Mutations in a minibinder against an Acetobacterium wieringae protein

The starting design is a 73-residue minibinder with two helices and two strands, and it has no well-defined position on its target, the DUF3298 and DUF4163 domain-containing protein of Acetobacterium wieringae. None of these binders has been made or tested; all structures and binding effects are computed.

Target sequence, possibly a single domain: MTYNNNNIISVTQEQYRYSGGAHGNTTQTAHSFGTKTGDELLLGDLLAIPDNQISAKLTAEFQQLKNSDPRYSDIDLTAIASKLGANSPYYLTATGVCVFFNPYEVAYGAVGRVELIIPYTRTDLLVDVETLI

Starting binder: KKKEAFKKIFKLILKIVFKEFKKIKKKKKKENDEEKQKVSQYKNKGPVGEVDGDKNPKEIILEIYKKLKLMIQ

The predicted pose of the binder on its target:
Amino acid sequence: MTYNNNNIISVTQEQYRYSGGAHGNTTQTAHSFGTKTGDELLLGDLLAIPDNQISAKLTAEFQQLKNSDPRYSDIDLTAIASKLGANSPYYLTATGVCVFFNPYEVAYGAVGRVELIIPYTRTDLLVDVETLI
Amino acid sequence: KKKEAFKKIFKLILKIVFKEFKKIKKKKKKENDEEKQKVSQYKNKGPVGEVDGDKNPKEIILEIYKKLKLMIQ
Repeated sequence: MTYNNNNIISVTQEQYRYSGGAHGNTTQTAHSFGTKTGDELLLGDLLAIPDNQISAKLTAEFQQLKNSDPRYSDIDLTAIASKLGANSPYYLTATGVCVFFNPYEVAYGAVGRVELIIPYTRTDLLVDVETLI
Repeated sequence: KKKEAFKKIFKLILKIVFKEFKKIKKKKKKENDEEKQKVSQYKNKGPVGEVDGDKNPKEIILEIYKKLKLMIQ
């Protein structure tokens, strides 16, 4: 693994909202910053993919997730493809870049947040973190 | 140089956090809703810490500062 430790900071913010139904709804926002410049980094900045291919390439990853994870068997790939782009929300985890959709965006609310983790080992999809300085 | 990046990131995080506080406060005033806010910080190896958004603003600012300083320095 060639990641540069502490090179990027991701910040997530969750908001729980209850408006009288059986349960509330949690939404998440996320922003990431390079620690050397302090500049915000967009999803497209982390991808080794031209911006016009982001939707197609990442939708294929969500399709694999739909096929392999029972939690996500009912996610709406057409909605996903229409929403994905260089500025789609994401945050960094220990194992990869997590691209997500909030509840109700691409699935029924019972599914909750829909998350795809792109492992850092996917050099076909992700740039080396050091190139983002 | 790191001090300037730290200040820039800290300012941006505070702006994001308190923008959402204004949004939550506005909705509670207009609706009978319960809203809670949680701020998490991550680096490329996973989350570093969490800040409870229900604290008073001075406590939130201090917690964010402390956690960000550990991550960058």

Each design is built from and compared with the parent, the best design so far. Residues belong to the binder unless marked as the target's.

Design 1 combines I9V in the first helix with G46K in the second strand. With the parent unplaced, neither original residue has known contacts. Are these mutations predicted to make a better binder?

Result: No, a worse one. The variant also lacks a reliable placement, so contacts cannot explain the decline, and the parent stays.

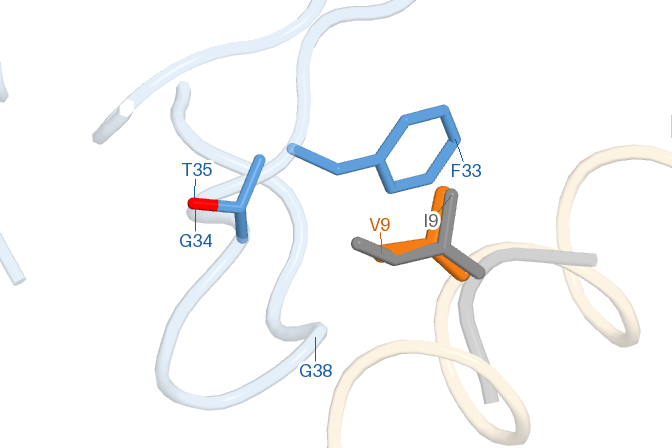
I9V near target F33, T35 and G38, with the old side chain gray, the new one orange and the target's residues blue. Dashes in these pictures mark polar contacts in a single prediction; the discussion ignores those that don't recur across predictions.

Design 2 makes M71L in the second helix, exchanging a flexible methionine with no assignable partner for a branched leucine. Is the variant expected to hold the target as well as before?

Result: Yes, about as well. Its position remains uncertain, and the mutation is not kept.

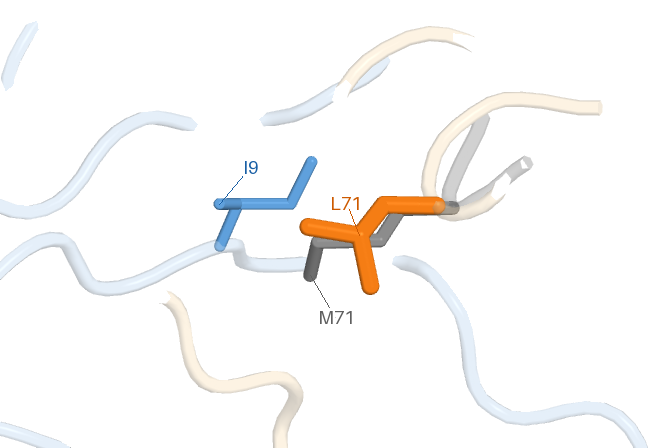
M71L beside target I9.

Design 3 shortens an isoleucine in each helix through I13V and I72V; neither has defined contacts in the parent. Is it worth synthesizing for tighter binding?

Result: Probably not; predicted binding looks unchanged. The binder still settles nowhere in particular, so this says little about either site. Neither mutation is kept.

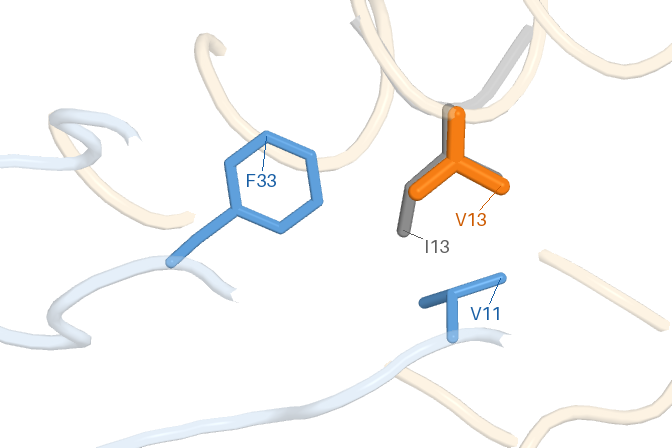
I13V with target V11 and F33.

Design 4 removes a negative charge from the first helix with E20N, at a glutamate whose partners are unknown. Is its predicted effect affinity-enhancing, affinity-reducing or affinity-neutral?

Result: Affinity-neutral. N20 rests against target Q13 and hydrogen-bonds to it, as two amides readily can, but this brings no computed advantage. The parent stays.

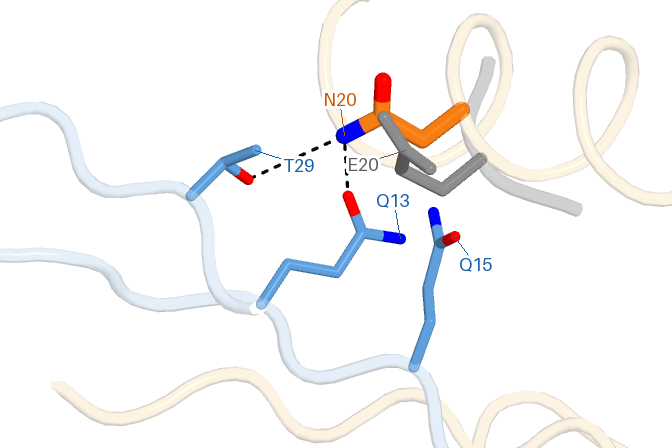
E20N with target Q13, Q15 and T29.

Design 5 adds aromatic rings through K27W in the first helix and G46F in the second strand, both sites without established contacts. Is the pair expected to enhance or reduce affinity?

Result: Neither. W27 lies against target R17, while F46 finds no lasting partner. Both mutations are left behind.

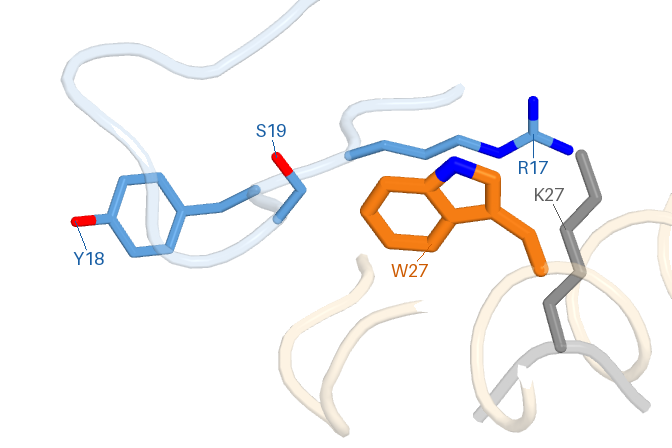
K27W near target R17, Y18 and S19.

Design 6 pairs F21R in the first helix with K45G in the loop after the first strand. Again the old residues have no defined contacts. Should we expect a boost in binding?

Result: Yes, a boost is predicted, and this design becomes the parent. G45 forms a backbone-to-backbone hydrogen bond with target A94, whereas R21 makes no consistent contact. Glycine may let the loop approach more closely, but the two mutations' contributions cannot be separated. The binder now has a defined seat, its first strand paired with a target strand.

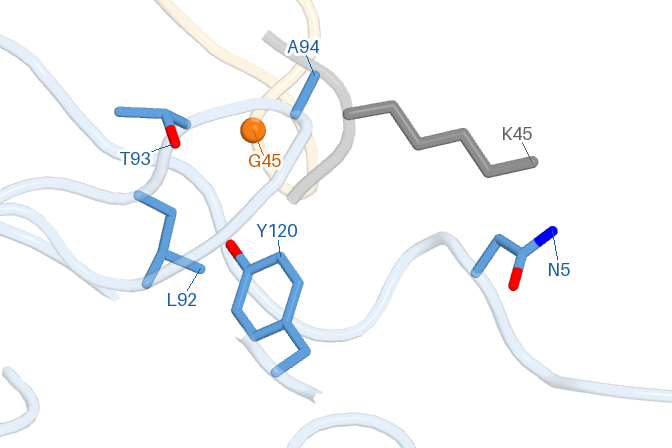
K45G with target L92, T93 and A94.

Design 7 carries I16E and E35N. In the helix, I16 leans on target H31; in the strand, E35 forms a salt bridge with target R17. Does this make a better binder in the prediction?

Result: No, a worse one, so the parent stays. E16 still meets target H31 and gains a backbone hydrogen bond to target Q13. N35 touches target R17 without pairing charges. Elsewhere, D33 loses its hydrogen bond to target S19, and N44 its bonds to target I8. The missing salt bridge is a plausible cause, though I16E may contribute.

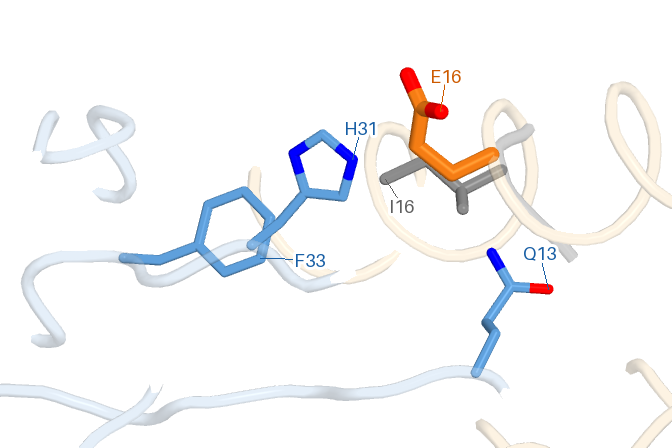
I16E among target Q13, H31 and F33.

Design 8 makes K27M and Y42E. K27 sits against the similarly charged target R17. Y42 pairs its backbone with target S10 and contacts target S10, T12 and Y91. Is the variant predicted to hold on as well as before?

Result: No, far less well, and it is discarded. It loses its defined placement. Removing charge repulsion at position 27 ought to be harmless, which casts suspicion on the lost tyrosine ring, but neither change is tested alone.

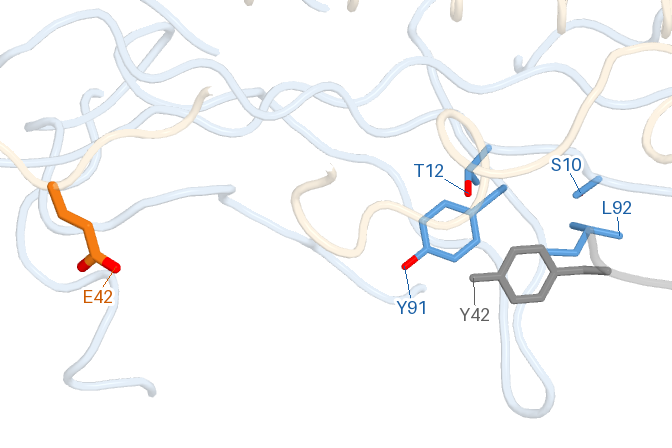
Y42E, overlaid on the parent's pose, with target S10, T12 and Y91.

Design 9 combines E20D with the strand mutation Q37R. Both original residues touch target Q13, and Q37 hydrogen-bonds to it. Is this variant worth making if the goal is tighter binding?

Result: Probably not; computed binding is about the same, and the parent stays. The shorter D20 has no persistent contact, and R37 lies against target Q15. These particular contacts with target Q13 appear dispensable, unless the changes offset each other.

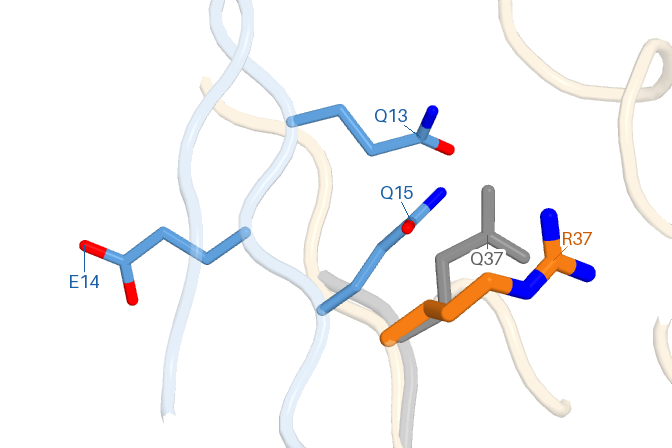
Q37R beside target Q13, E14 and Q15.

Design 10 introduces A5E and E35G. A5, in the first helix, fits against target T37, and E35 pairs with target R17. Would the prediction class this as enhancing, reducing or neutral for affinity?

Result: Strongly affinity-reducing, and the design is dropped. No dependable binding position remains. Glycine removes the salt bridge and may loosen the strand, while glutamate may be a poor fit in alanine's small space. Either or both could be responsible.

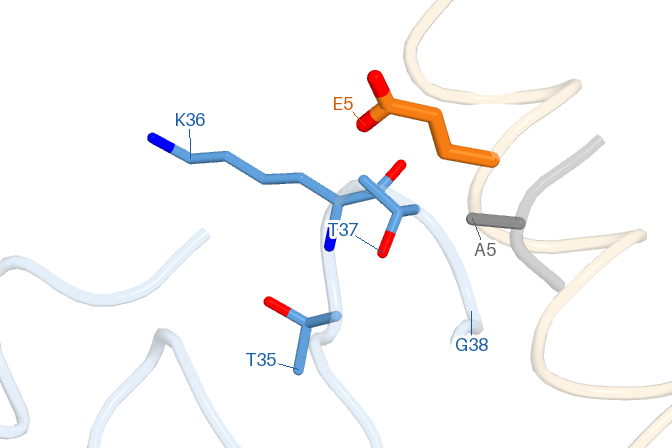
A5E near target T35, K36, T37 and G38.

Design 11 makes I9V alone. In the current parent, I9 nestles against target F33 and G38. Is the mutation expected to enhance or reduce affinity?

Result: It is expected to reduce it, and I9 stays. The variant cannot be placed reliably. Valine is only one carbon smaller, suggesting that this patch needs isoleucine's reach; the decline in design 1 is consistent with that.

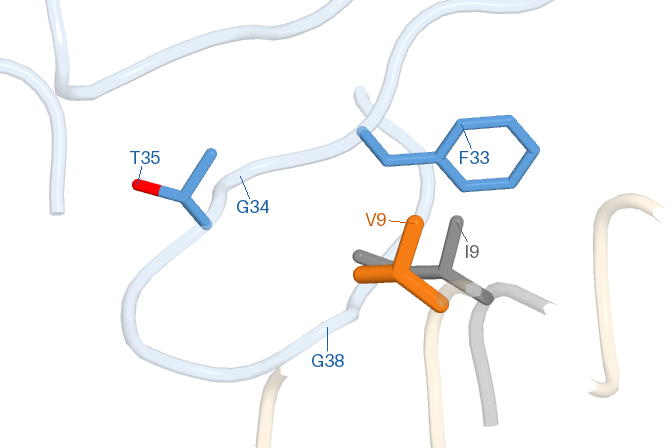
I9V with target F33, G34, T35 and G38.

Design 12 joins E20K to N44D. E20 touches target Q13, while the loop residue N44 hydrogen-bonds to the backbone of target N5, N7 and I8. Should we expect stronger binding?

Result: No, expect a decline; the parent stays. The binder's position becomes uncertain. Aspartate's side chain cannot donate hydrogen bonds as asparagine's does, which may release the loop, although the charge reversal at position 20 could also matter.

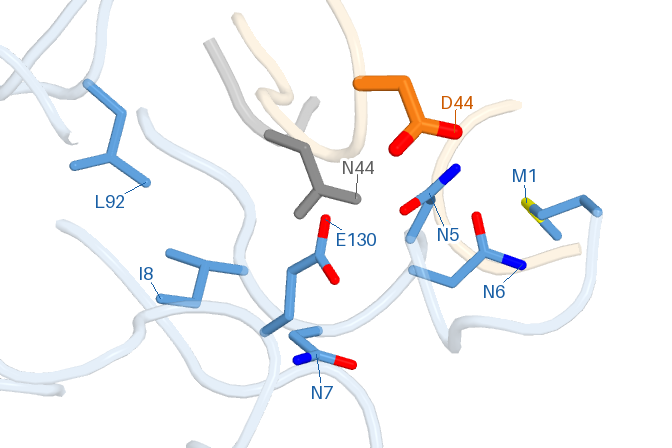
N44D, overlaid on the parent's pose, with target N5, N7 and I8.

Design 13 reverses a charge in the first helix with K8E. K8 contacts target G38 and forms a salt bridge with target D39. Is the modelled binder better for it?

Result: No, it is worse, and K8 is retained. The variant has no settled position, probably because an attraction to target D39 becomes a repulsion.

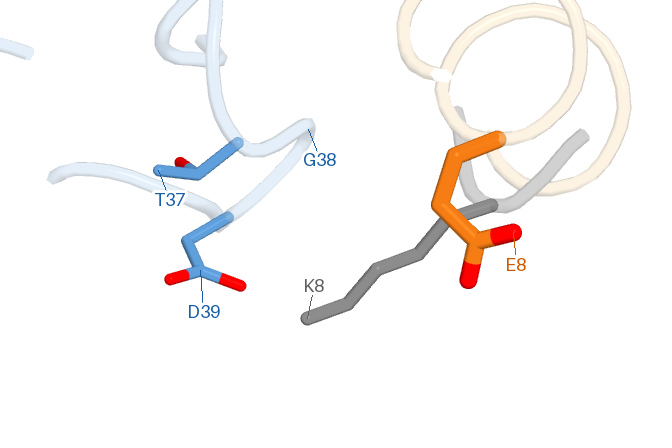
K8E beside target T37, G38 and D39.

Design 14 makes I24F toward the end of the first helix, where isoleucine rests on target Q15. Is the variant expected to hold the target as well as its parent does?

Result: Yes, and far better, so it becomes the parent. F24 spreads across target Q15, Y16 and R17, with a backbone hydrogen bond to the last. V17 and E20 gain backbone hydrogen bonds to target Q13 and Q15 respectively, and E20 reaches target T29. The broad ring seems to cover the strand surface better and help seat the helix.

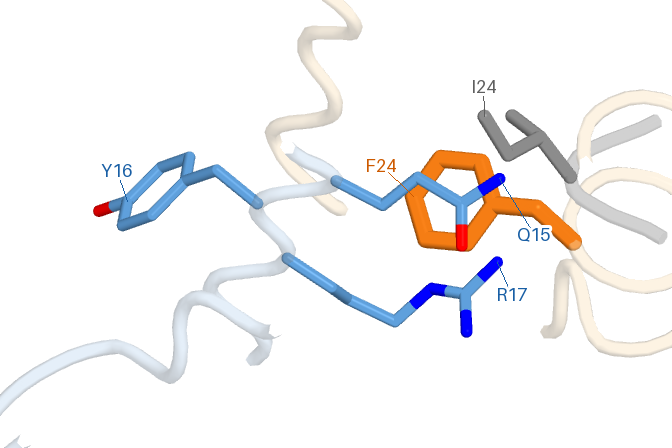
I24F with target Q15, Y16 and R17.

Design 15 alters the first strand with K36L and V39A. K36 lies against target Y16 and pairs with its backbone; V39 touches target Q13. Is it worth synthesizing for a tighter grip?

Result: No, it is predicted to bind far worse and is set aside. It has no clear placement. Leucine could in principle keep the backbone bond, so altered side-chain packing or alanine's weaker preference for strands may be responsible.

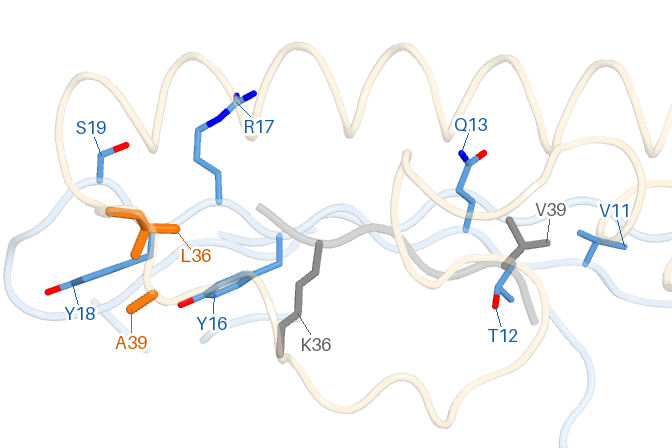
K36L and V39A, overlaid on the parent's pose, with target Q13 and Y16.

Design 16 changes two loop residues through K1L and D33P. K1 only grazes target K36, whereas D33 touches and hydrogen-bonds to target S19. Which predicted category fits: affinity-enhancing, affinity-reducing or affinity-neutral?

Result: Affinity-reducing, by a wide margin, and the parent stays. L1 remains peripheral, and P33 loses steady contact. K27 gains contact with target R17, but E20 leaves target T29 and Q37 leaves target Q15. Proline is the likelier cause, since it removes a polar side chain and constrains the backbone just before the strand, but it is not tested alone.

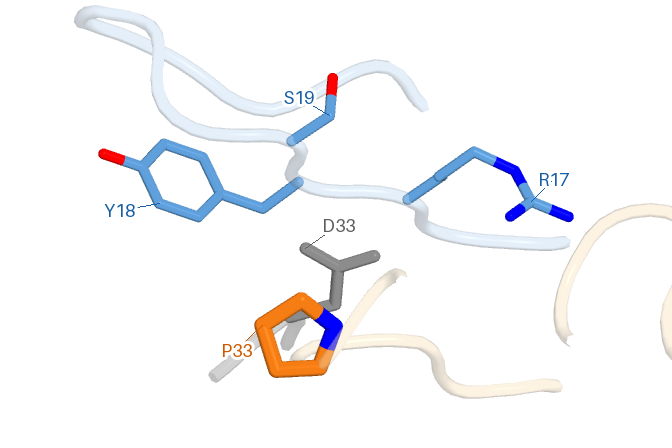
D33P near target R17, Y18 and S19.

Design 17 makes only E35V, placing a strand-favoring valine where glutamate lies along target R17 in a salt bridge. Is this expected to raise or lower affinity?

Result: It is expected to lower it greatly, so E35 stays. V35 merely brushes target Y16 and R17. Q37 gains a hydrogen bond to target Q13, but the V17 and E20 contacts acquired in design 14 disappear. Every design replacing E35, whether with asparagine, glycine or valine, fares worse, suggesting that the charge pair matters.

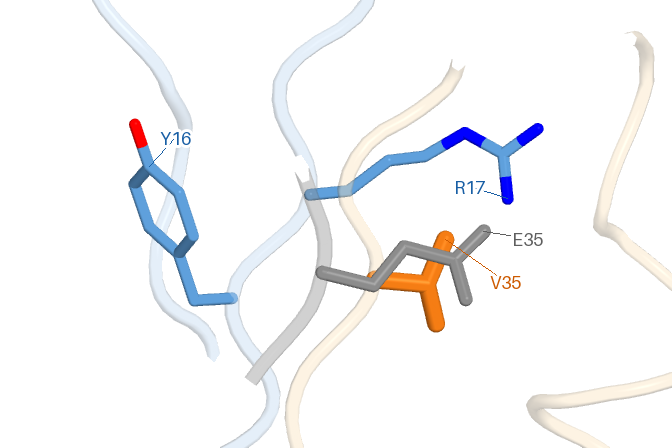
E35V beside target Y16 and R17.

Design 18 combines L12Q in the first helix with Q41L in the first strand. L12 sits against target F33, while Q41 scarcely reaches target S10 and V11. Should we expect a boost in binding?

Result: Yes, a boost is predicted, and this becomes the parent. Q12 keeps the contact with target F33 and hydrogen-bonds to the backbone of target G38; L41 settles against target V11. Binder I9 gains contact with target T35, and K43 with target I9. Lost are the contacts of Y42 with target Y91 and I72 with target I9, along with G45's bond to target A94. The new hydrogen bond, the nonpolar packing or both may outweigh those losses.

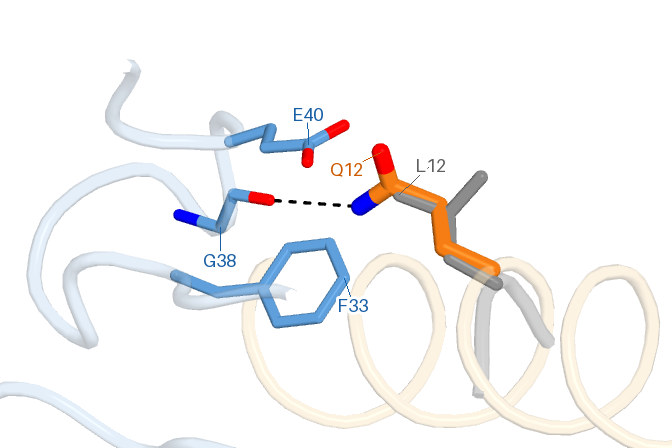
L12Q with target F33, G38 and E40.

Design 19 makes K28I in a loop and I72F in the second helix. K28 just skims target R17, as I72 does target T35. Are these mutations predicted to improve the binder?

Result: No, it is about the same, and neither is kept. I28 remains marginal. F72 lies against target I9 and T35, and L68 gains contact with target I9 as K43 loses it, so one contact may simply replace another.

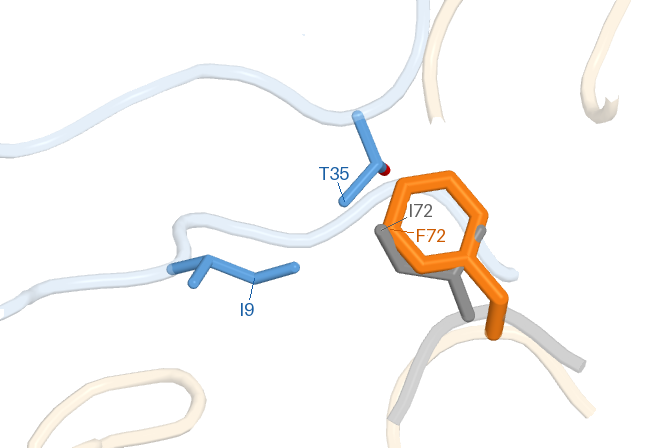
I72F near target I9 and T35.

The best design overall is design 18, which carries L12Q, F21R, I24F, Q41L and K45G. It is predicted to bind far better than the start, with a confidently modelled interface.

Final binder: KKKEAFKKIFKQILKIVFKERKKFKKKKKKENDEEKQKVSLYKNGGPVGEVDGDKNPKEIILEIYKKLKLMIQ

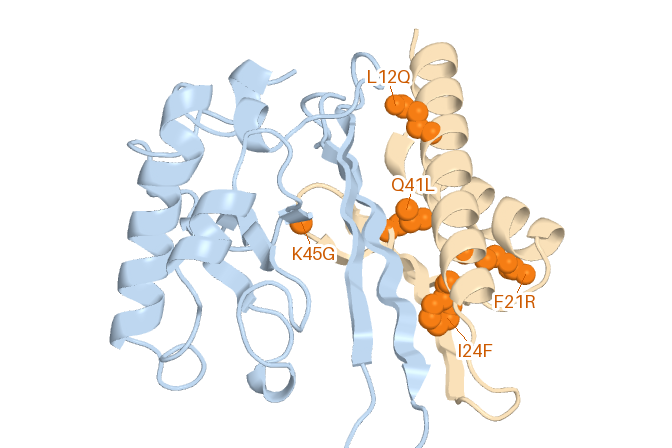
The whole final complex, with the target pale blue, the binder pale orange and the side chains that differ from the start as orange spheres.

For this target, the predictions favor a binder strand that extends the target's sheet, with a helix packed alongside. The backbones of E34, K36, K38, S40, Y42 and N44 pair with target Y18, Y16, E14, T12, S10 and I8 respectively. The clearest side-chain preferences, each supported by a single mutation, are a positive residue at position 8 facing target D39, isoleucine's bulk at 9 against target F33, an aromatic ring at 24 across target Q15 to R17, and a negative residue at 35 facing target R17.

Paired mutations give less certain support to glutamine at 12 with leucine at 41, and to arginine at 21 with glycine at 45. They also favor keeping the hydrogen-bonding D33 and N44 and the packing side chains of K36, V39 and Y42. The predictions argue against breaking the charge pairs at 8 and 35, shrinking I9 and, more tentatively, putting proline or glycine near the start of the pairing strand.